The target is a DUF4440 domain-containing protein from Actinomycetes.

Target sequence: MSSEVHEAASGQAEERAIRALFEATSAAWSDGDAGAFVGRYAQDATVILPGVHLRDRDGIRSAMGAAFAGPLKGSRRIHTTETVRFLGPDVAVVVTRSVTTFAGEVEPPADRWELATWTLVRRGGEWLVEAYHSSPAGLSG

Starting minibinder: MKYDLENLSLKELQNAQDAFNNFPFPGFGSSGSSDENSKAYKQFKKEMKEFKKEIEKKIKEKKEKQ

Folding the sequences together gives this model.
Amino acid sequence: MSSEVHEAASGQAEERAIRALFEATSAAWSDGDAGAFVGRYAQDATVILPGVHLRDRDGIRSAMGAAFAGPLKGSRRIHTTETVRFLGPDVAVVVTRSVTTFAGEVEPPADRWELATWTLVRRGGEWLVEAYHSSPAGLSG
Amino acid sequence: MKYDLENLSLKELQNAQDAFNNFPFPGFGSSGSSDENSKAYKQFKKEMKEFKKEIEKKIKEKKEKQ
């Protein structure tokens, strides 16, 4: 077997681990569980989206915990992996299509979807979110 | 208490205020935006507005008790 086949198999395992990370964060969101939500975030992780700036893991936990008990109660957030690019064995840049559904919604409208870039780092065999940035995928002018 | 803010420190409340300062983000001027007609999204925006107001109130209360 060529080195390309071995590398592809290793990359598939890491892609599955990254997808499991997204699924875990989505499940924690649905449960309103801020501790679980930040479980795979680096201590210095940042989160940015329109109107929102979370500056580290403690800030993410406290702010999102309050939001999960309030305006985000009953909401769900889903990430669909579009691309995974490995910049090295311990660094990945990932693009997802992401969306929040609010309490009482069966499905989100098509124009609510976002594109998100994730910077992920692997430490101690685990992938962690180091940076997250999203914006509306939207209708272009 | 409508929102579970009692257990947050003053610093945590200030971080939350900063984090959500511009949320919800103003409209995009996009024709056909379904969120303008979404009852659930409108309710979420209303809840977020009240949430930010309650954060501001709780910050003021904790500063008065320092």
């Amino acid at each position: 077997m060529s080195s390309e086949v071995h590398e592809a198999a290793s990359g598939q395992a890491e892609e599955r681990a990254i997808r499991a990370l997204f699924e875990a964060t989505s499940a924690a969101w649905s449960d309103g569980d801020a501790g679980a939500f930040v479980g795979r975030y680096a201590q210095d992780a940042t989160v940015i989206l329109p109107g929102v700036h979370l500056r580290d893991r403690d800030g993410i936990r406290s702010a999102m915990g309050a939001a999960f008990a309030g305006p985000l109660k009953g909401s769900r957030r889903i990430h669909t992996t579009e691309t995974v690019r490995f910049l090295g064995p311990d660094v990945a840049v990932v693009v997802t299509r992401s969306v929040t559904t609010f309490a009482g919604e069966v499905e989100p409208p098509a124009d609510r979807w976002e594109l998100a870039t994730w910077t992920l780092v692997r430490r101690g065999g685990e992938w962690l979110v180091e940076a997250y940035h999203s914006s509306p995928a939207g209708l272009s002018g | 208490m409508k929102y579970d803010l009692e257990n947050l420190s003053l610093k945590e409340l200030q971080n939350a205020q900063d984090a959500f300062n511009n949320f919800p983000f103003p409209g995009f001027g996009s024709s056909g935006s379904s969120d303008e007609n979404s009852k659930a999204y409108k309710q979420f925006k209303k809840e977020m507005k009240e949430f930010k107001k309650e954060i501001e109130k709780k910050i003021k209360e904790k500063k008065e008790k320092q």

All structures and effects described here are computed predictions, judged at the binding interface, and none has been measured.

Trial 1. What does Y3L + A40S do to the starting design, our first reference?

Result: The variant is predicted to bind worse. In a loop near the binder's N-terminus, Y3 lies against target G70 and P71, while the smaller leucine reaches only G70. Binder S40 keeps the alanine's contact with target E105, but binder D35 now sits near target D111, a potentially repulsive pairing of negative charges.

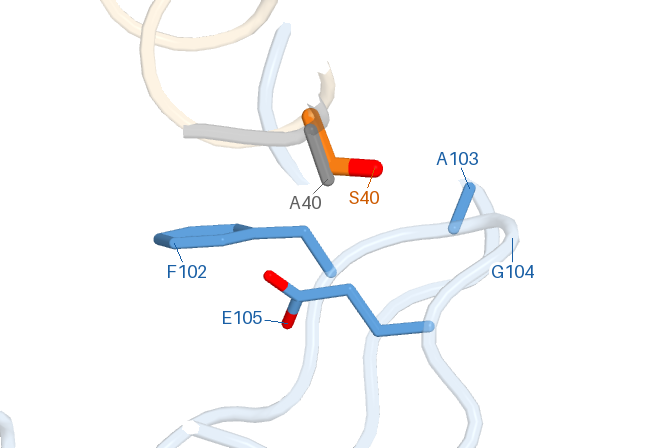
A40S beside target F102 and E105, with the old side chain gray, the new one orange and target residues blue. Here and below, any dashes link polar atoms that lie close in one sampled model; the text goes by what most predictions agree on, which may be fewer bonds.

Trial 2. How does the binder fare with F28Y + F44P?

Result: Predicted binding is far worse, and the variant cannot be placed reliably on the target. Binder F28, in a loop, only grazes target P136 in the reference, whereas F44 in helix 3 nestles against target P71, L72 and F102. Proline removes that aromatic ring and tends to break helices, making F44P the likelier cause.

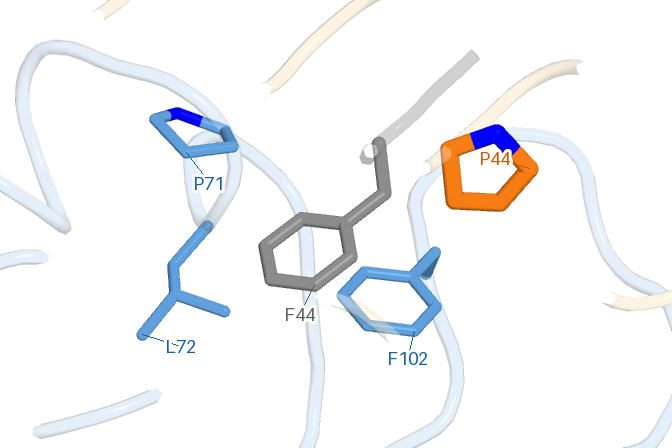
F44P with target P71, L72 and F102.

Trial 3. What follows from A19S + S31N?

Result: This pair is predicted to bind worse. In binder helix 1, S19 preserves the alanine's backbone hydrogen bond with target H53 but loses its contact with L54, perhaps because a hydroxyl suits leucine poorly. In the loop, binder N31 gains a hydrogen bond to the backbone of target D111, which evidently does not offset the losses.

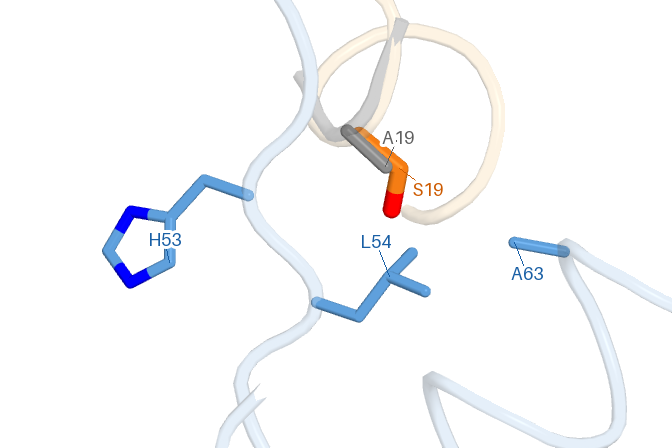
A19S near target H53, L54 and A63.

Trial 4. What happens with F20Y + N21S?

Result: The model expects worse binding. Binder F20, in helix 1, rests on the nonpolar target residues V52, A63 and A67. Tyrosine adds a hydrogen bond to the A63 backbone but gives up A67, so its hydroxyl may be awkward on this patch. Binder S21 loses the asparagine's faint contact with target G51.

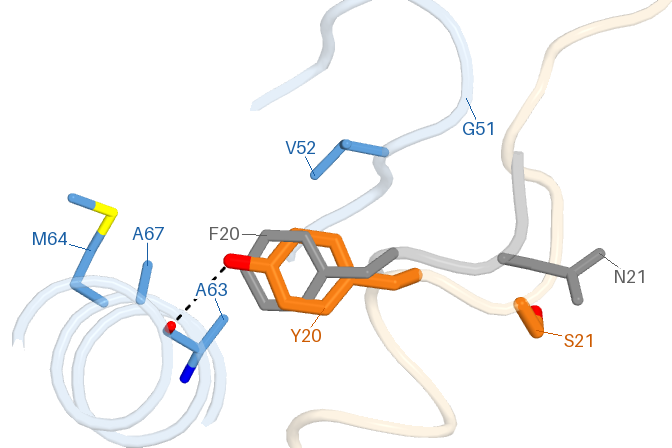
F20Y + N21S around target G51, V52, A63 and A67.

Trial 5. Does F28M + F51L change the picture?

Result: Predicted binding is about the same, and the reference stays. In binder helix 3, leucine keeps the contacts of F51 with target A66 and P71, though not A67, suggesting that a smaller hydrophobic group can serve here. Binder position 28 remains marginal, brushing target P50 instead of P136.

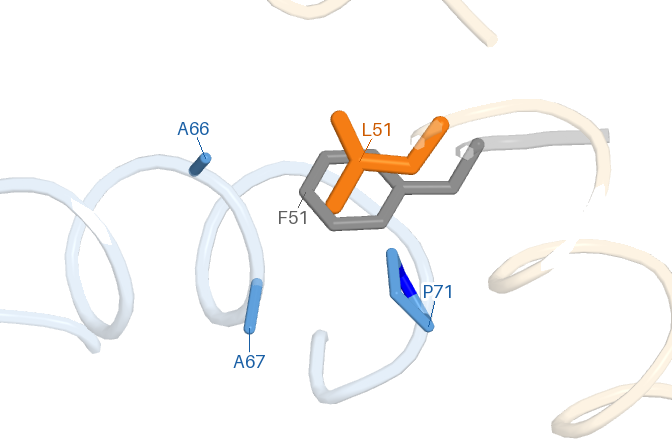
F51L beside target A66, A67 and P71.

Trial 6. What is the effect of A16L + E47T?

Result: The design is predicted to bind worse. In binder helix 1, leucine extends the alanine's contact with target A63 to A66, and in helix 3, T47 still meets target P71. However, binder F20 and F51 both lose target A67. Leucine may disturb the surrounding fit, or threonine may weaken its helix.

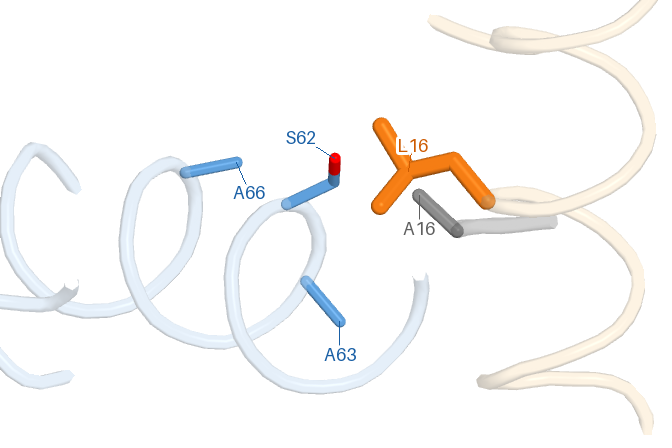
A16L facing target S62, A63 and A66.

Trial 7. What about D18I + E47F?

Result: Binding is predicted to be far worse, with no dependable bound arrangement. In the reference, binder D18 in helix 1 forms a salt bridge with target R55, and binder E47 leans on target P71. Isoleucine cannot pair with arginine's charge, a plausible cost, although the bulky ring at 47 could also contribute.

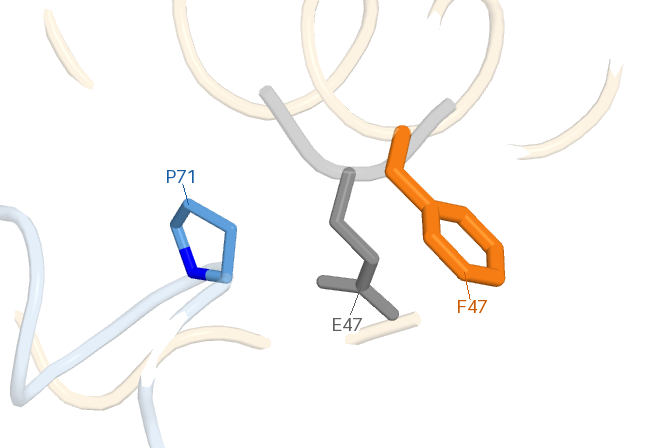
E47F next to target P71.

Trial 8. Where does E12S + F44V lead?

Result: It is predicted to bind far worse. Binder S12, in helix 1, turns a simple contact with target S62 into a hydrogen bond. Binder V44, however, touches only target F102, abandoning P71 and L72, and the polar links to target R55 and H53 disappear. As in trial 2, losing the large ring at 44 is the likely problem.

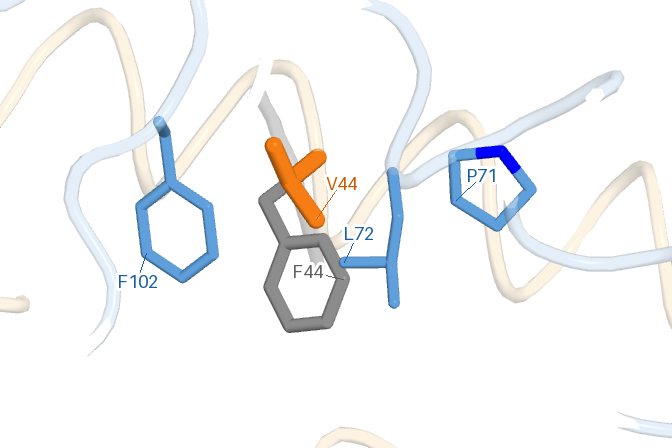
F44V with target P71, L72 and F102.

Trial 9. How does Y3H + M48L compare?

Result: Worse binding is predicted. Binder H3 retains target G70 but loses P71, while L48 in helix 3 meets P71 just as methionine does. Farther off, binder A19 loses its hold on target H53 and L54, an effect that the local changes do not readily explain.

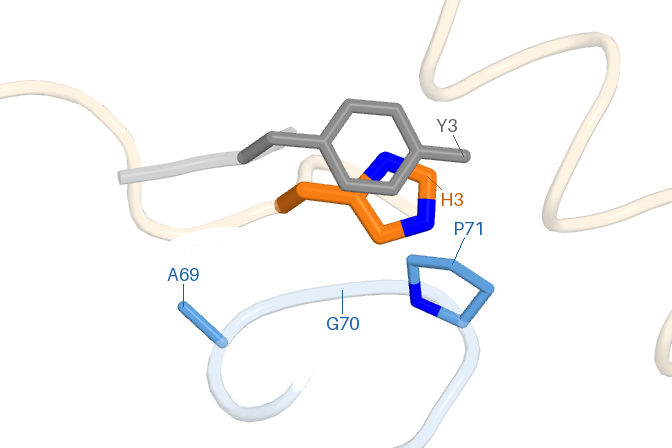
Y3H near target G70 and P71.

Trial 10. What comes of N15Q + A16V, both in helix 1?

Result: This variant is predicted to bind better and becomes the reference. Binder N15 has no lasting contact, but the longer glutamine reaches target G59 and S62, hydrogen bonding to the serine. Binder V16 spreads from target A63 onto S62 and A66. Both replacements appear to improve the fit along this target helix, although binder E12 leaves S62.

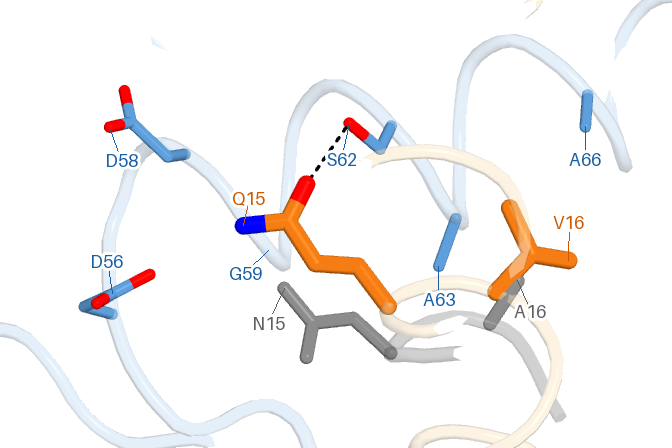
N15Q + A16V opposite target G59, S62, A63 and A66.

Trial 11. With Q15 and V16 in place, what does A19T + E47M do?

Result: The prediction is far worse binding. Binder T19 touches target V52 but loses the H53 backbone hydrogen bond and the L54 contact, while binder M47 stays on target P71. The binder settles differently, and its Q15 no longer bonds to target S62. A branched side chain at 19 may hold the two backbones apart.

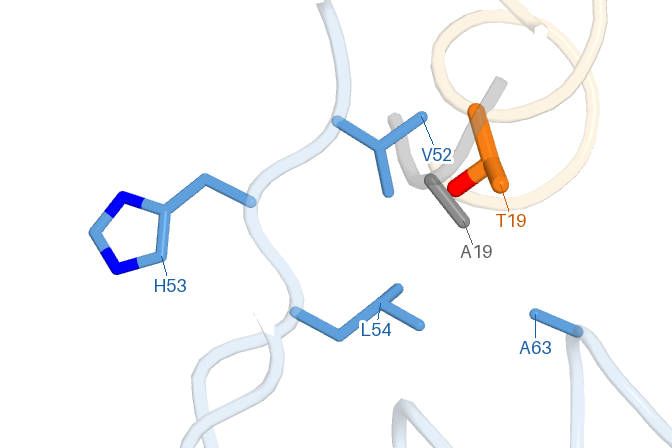
A19T among target V52, H53, L54 and A63.

Trial 12. What happens to the reference with D18N + A19V?

Result: It is predicted to bind far worse. Neutral N18 on the binder forfeits the salt bridge with target R55. Binder V19 touches target V52, L54 and A63, yet the H53 hydrogen bond is gone and the binder moves. The extra nonpolar contact seems a poor trade for these polar links.

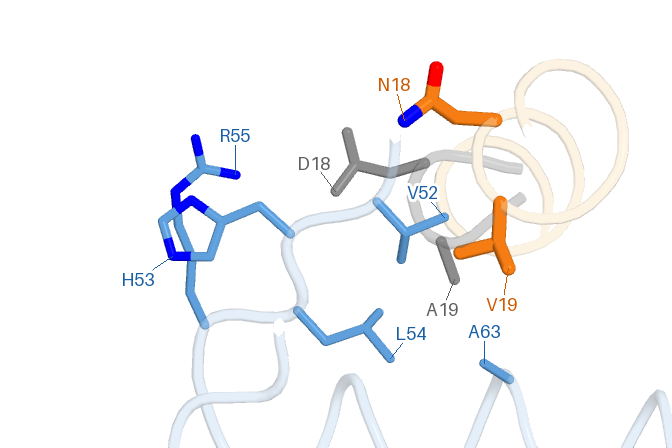
D18N + A19V beside target V52, H53, L54, R55 and A63.

Trial 13. What is the outcome of V16A + N22Y?

Result: Predicted binding is essentially unchanged, so the reference keeps V16 and N22. Binder A16 falls back to target A63 alone, while binder E12 regains target S62. In the loop, Y22 touches target G51 as asparagine does. This hints that Q15 matters in trial 10, although gains elsewhere could mask the loss of valine.

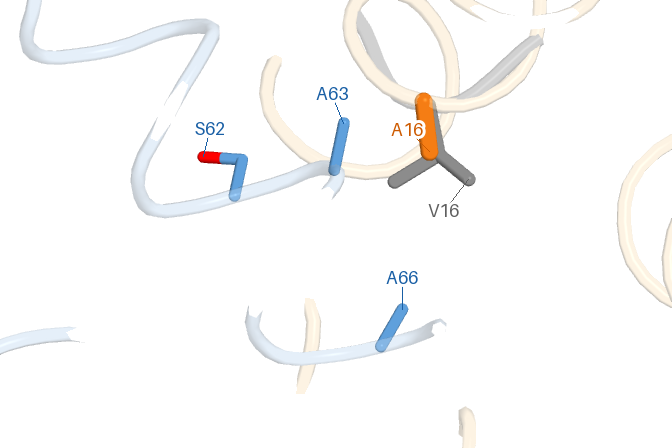
V16A facing target S62, A63 and A66.

Trial 14. How does L8Y + V16I perform?

Result: The pair is predicted to bind better and is carried forward as the reference. Binder L8, in the loop before helix 1, makes no consistent contact, whereas tyrosine lies against target A66 and hydrogen bonds to its backbone. Binder I16 covers the same target residues as valine: S62, A63 and A66. The new tyrosine contact is the more visible explanation, but neither replacement is tested alone.

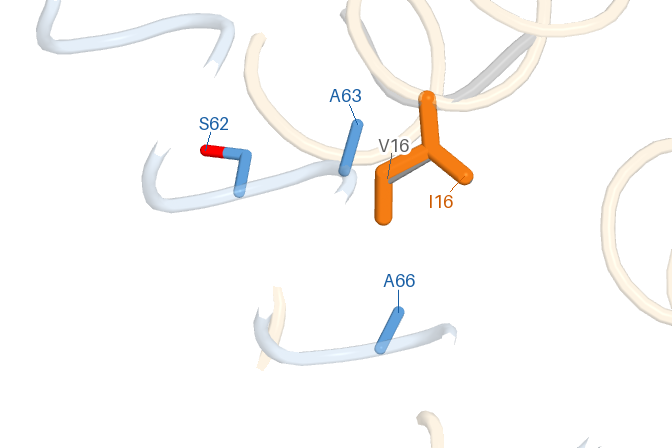
V16I against target S62, A63 and A66.

Trial 15. On this background, what does F20Y + S38D bring?

Result: The model again expects worse binding. Binder Y20 bonds to the target A63 backbone, as in trial 4, but this time loses V52. The binder is displaced, and its Q15 lets go of target G59 and S62. Binder D38, in a loop, loses the serine's slight contacts with target E105 and R112. Two setbacks with F20Y suggest that the hydroxyl disturbs the fit.

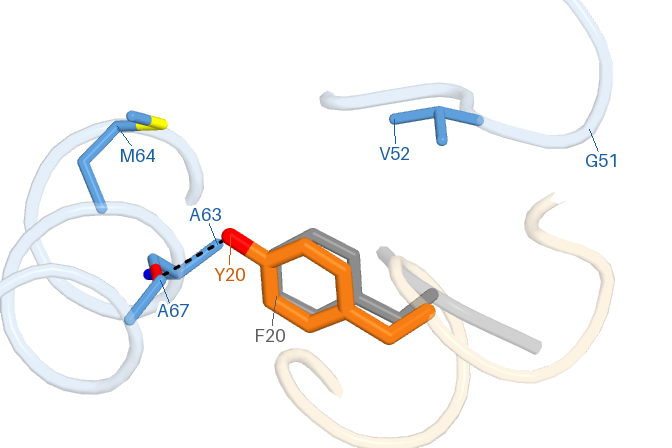
F20Y with target V52, A63 and A67.

Trial 16. What does S38D + Y41F do?

Result: It is predicted to bind worse. In binder helix 3, F41 keeps the tyrosine's contact with target F102 and adds R112. Binder D38 again finds no stable partner, and binder Q15 loses its hydrogen bond to target S62. Repulsion between D38 and target E105 is possible, but the contacts do not establish a cause.

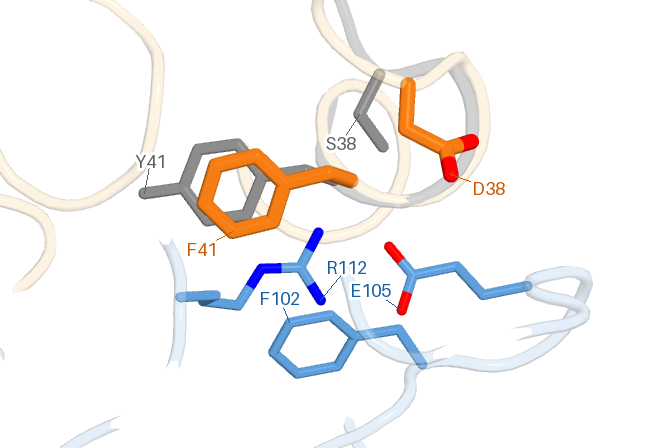
S38D + Y41F near target F102, E105 and R112.

Trial 17. How does the binder respond to Q15K + I16W?

Result: Predicted binding is far worse, and no trustworthy complex emerges. In the reference, binder Q15 hydrogen bonds to target S62, and I16 fits against S62, A63 and A66. Lysine swaps the amide for a positive charge, and tryptophan is probably too bulky to sit where the helices meet.

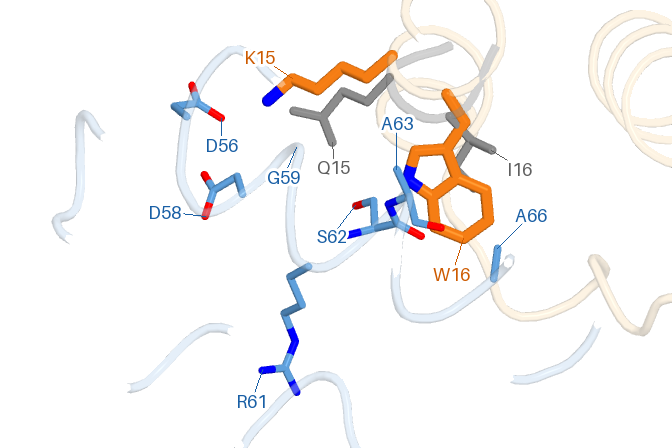
Q15K + I16W laid onto the reference's pose, near target G59, S62, A63 and A66.

The best design overall comes from trial 14 and differs from the start by L8Y + N15Q + A16I. It is predicted to bind far better than the starting minibinder, with a confidently modelled interface.

Final sequence: MKYDLENYSLKELQQIQDAFNNFPFPGFGSSGSSDENSKAYKQFKKEMKEFKKEIEKKIKEKKEKQ

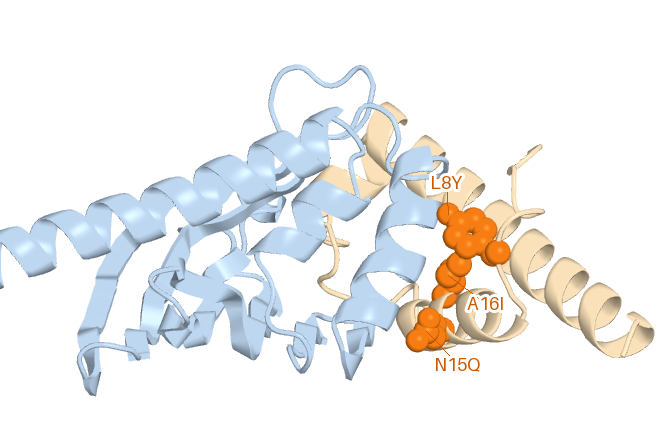
The final complex, with the target pale blue, the binder pale orange and the side chains that differ from the start as orange spheres.

What does this target want from a binder? Since replacements come in pairs, the preferences of individual positions are inferences. Along the target helix from G59 to A67, the predictions favor tyrosine at binder position 8 to reach the A66 backbone, glutamine at 15 to bond with S62, isoleucine or valine at 16, and phenylalanine at 20. Beside the target strand, they favor aspartate at 18 to pair with R55 and a small alanine at 19, whose backbone bonds with H53.

Target P71, L72 and F102 appear to need the large hydrophobic ring of binder F44, supported by Y41, E47, M48 and F51, with leucine apparently tolerated at 51. Binder D35 supplies a further salt bridge to target R112, while binder positions 22 and 28 seem more permissive.

The predictions argue against shrinking F44, removing the charge at 18, enlarging A19, or placing tryptophan at 16, tyrosine at 20 or aspartate at 38. Overall, they favor new contacts that leave the existing hydrophobic fit and polar links intact.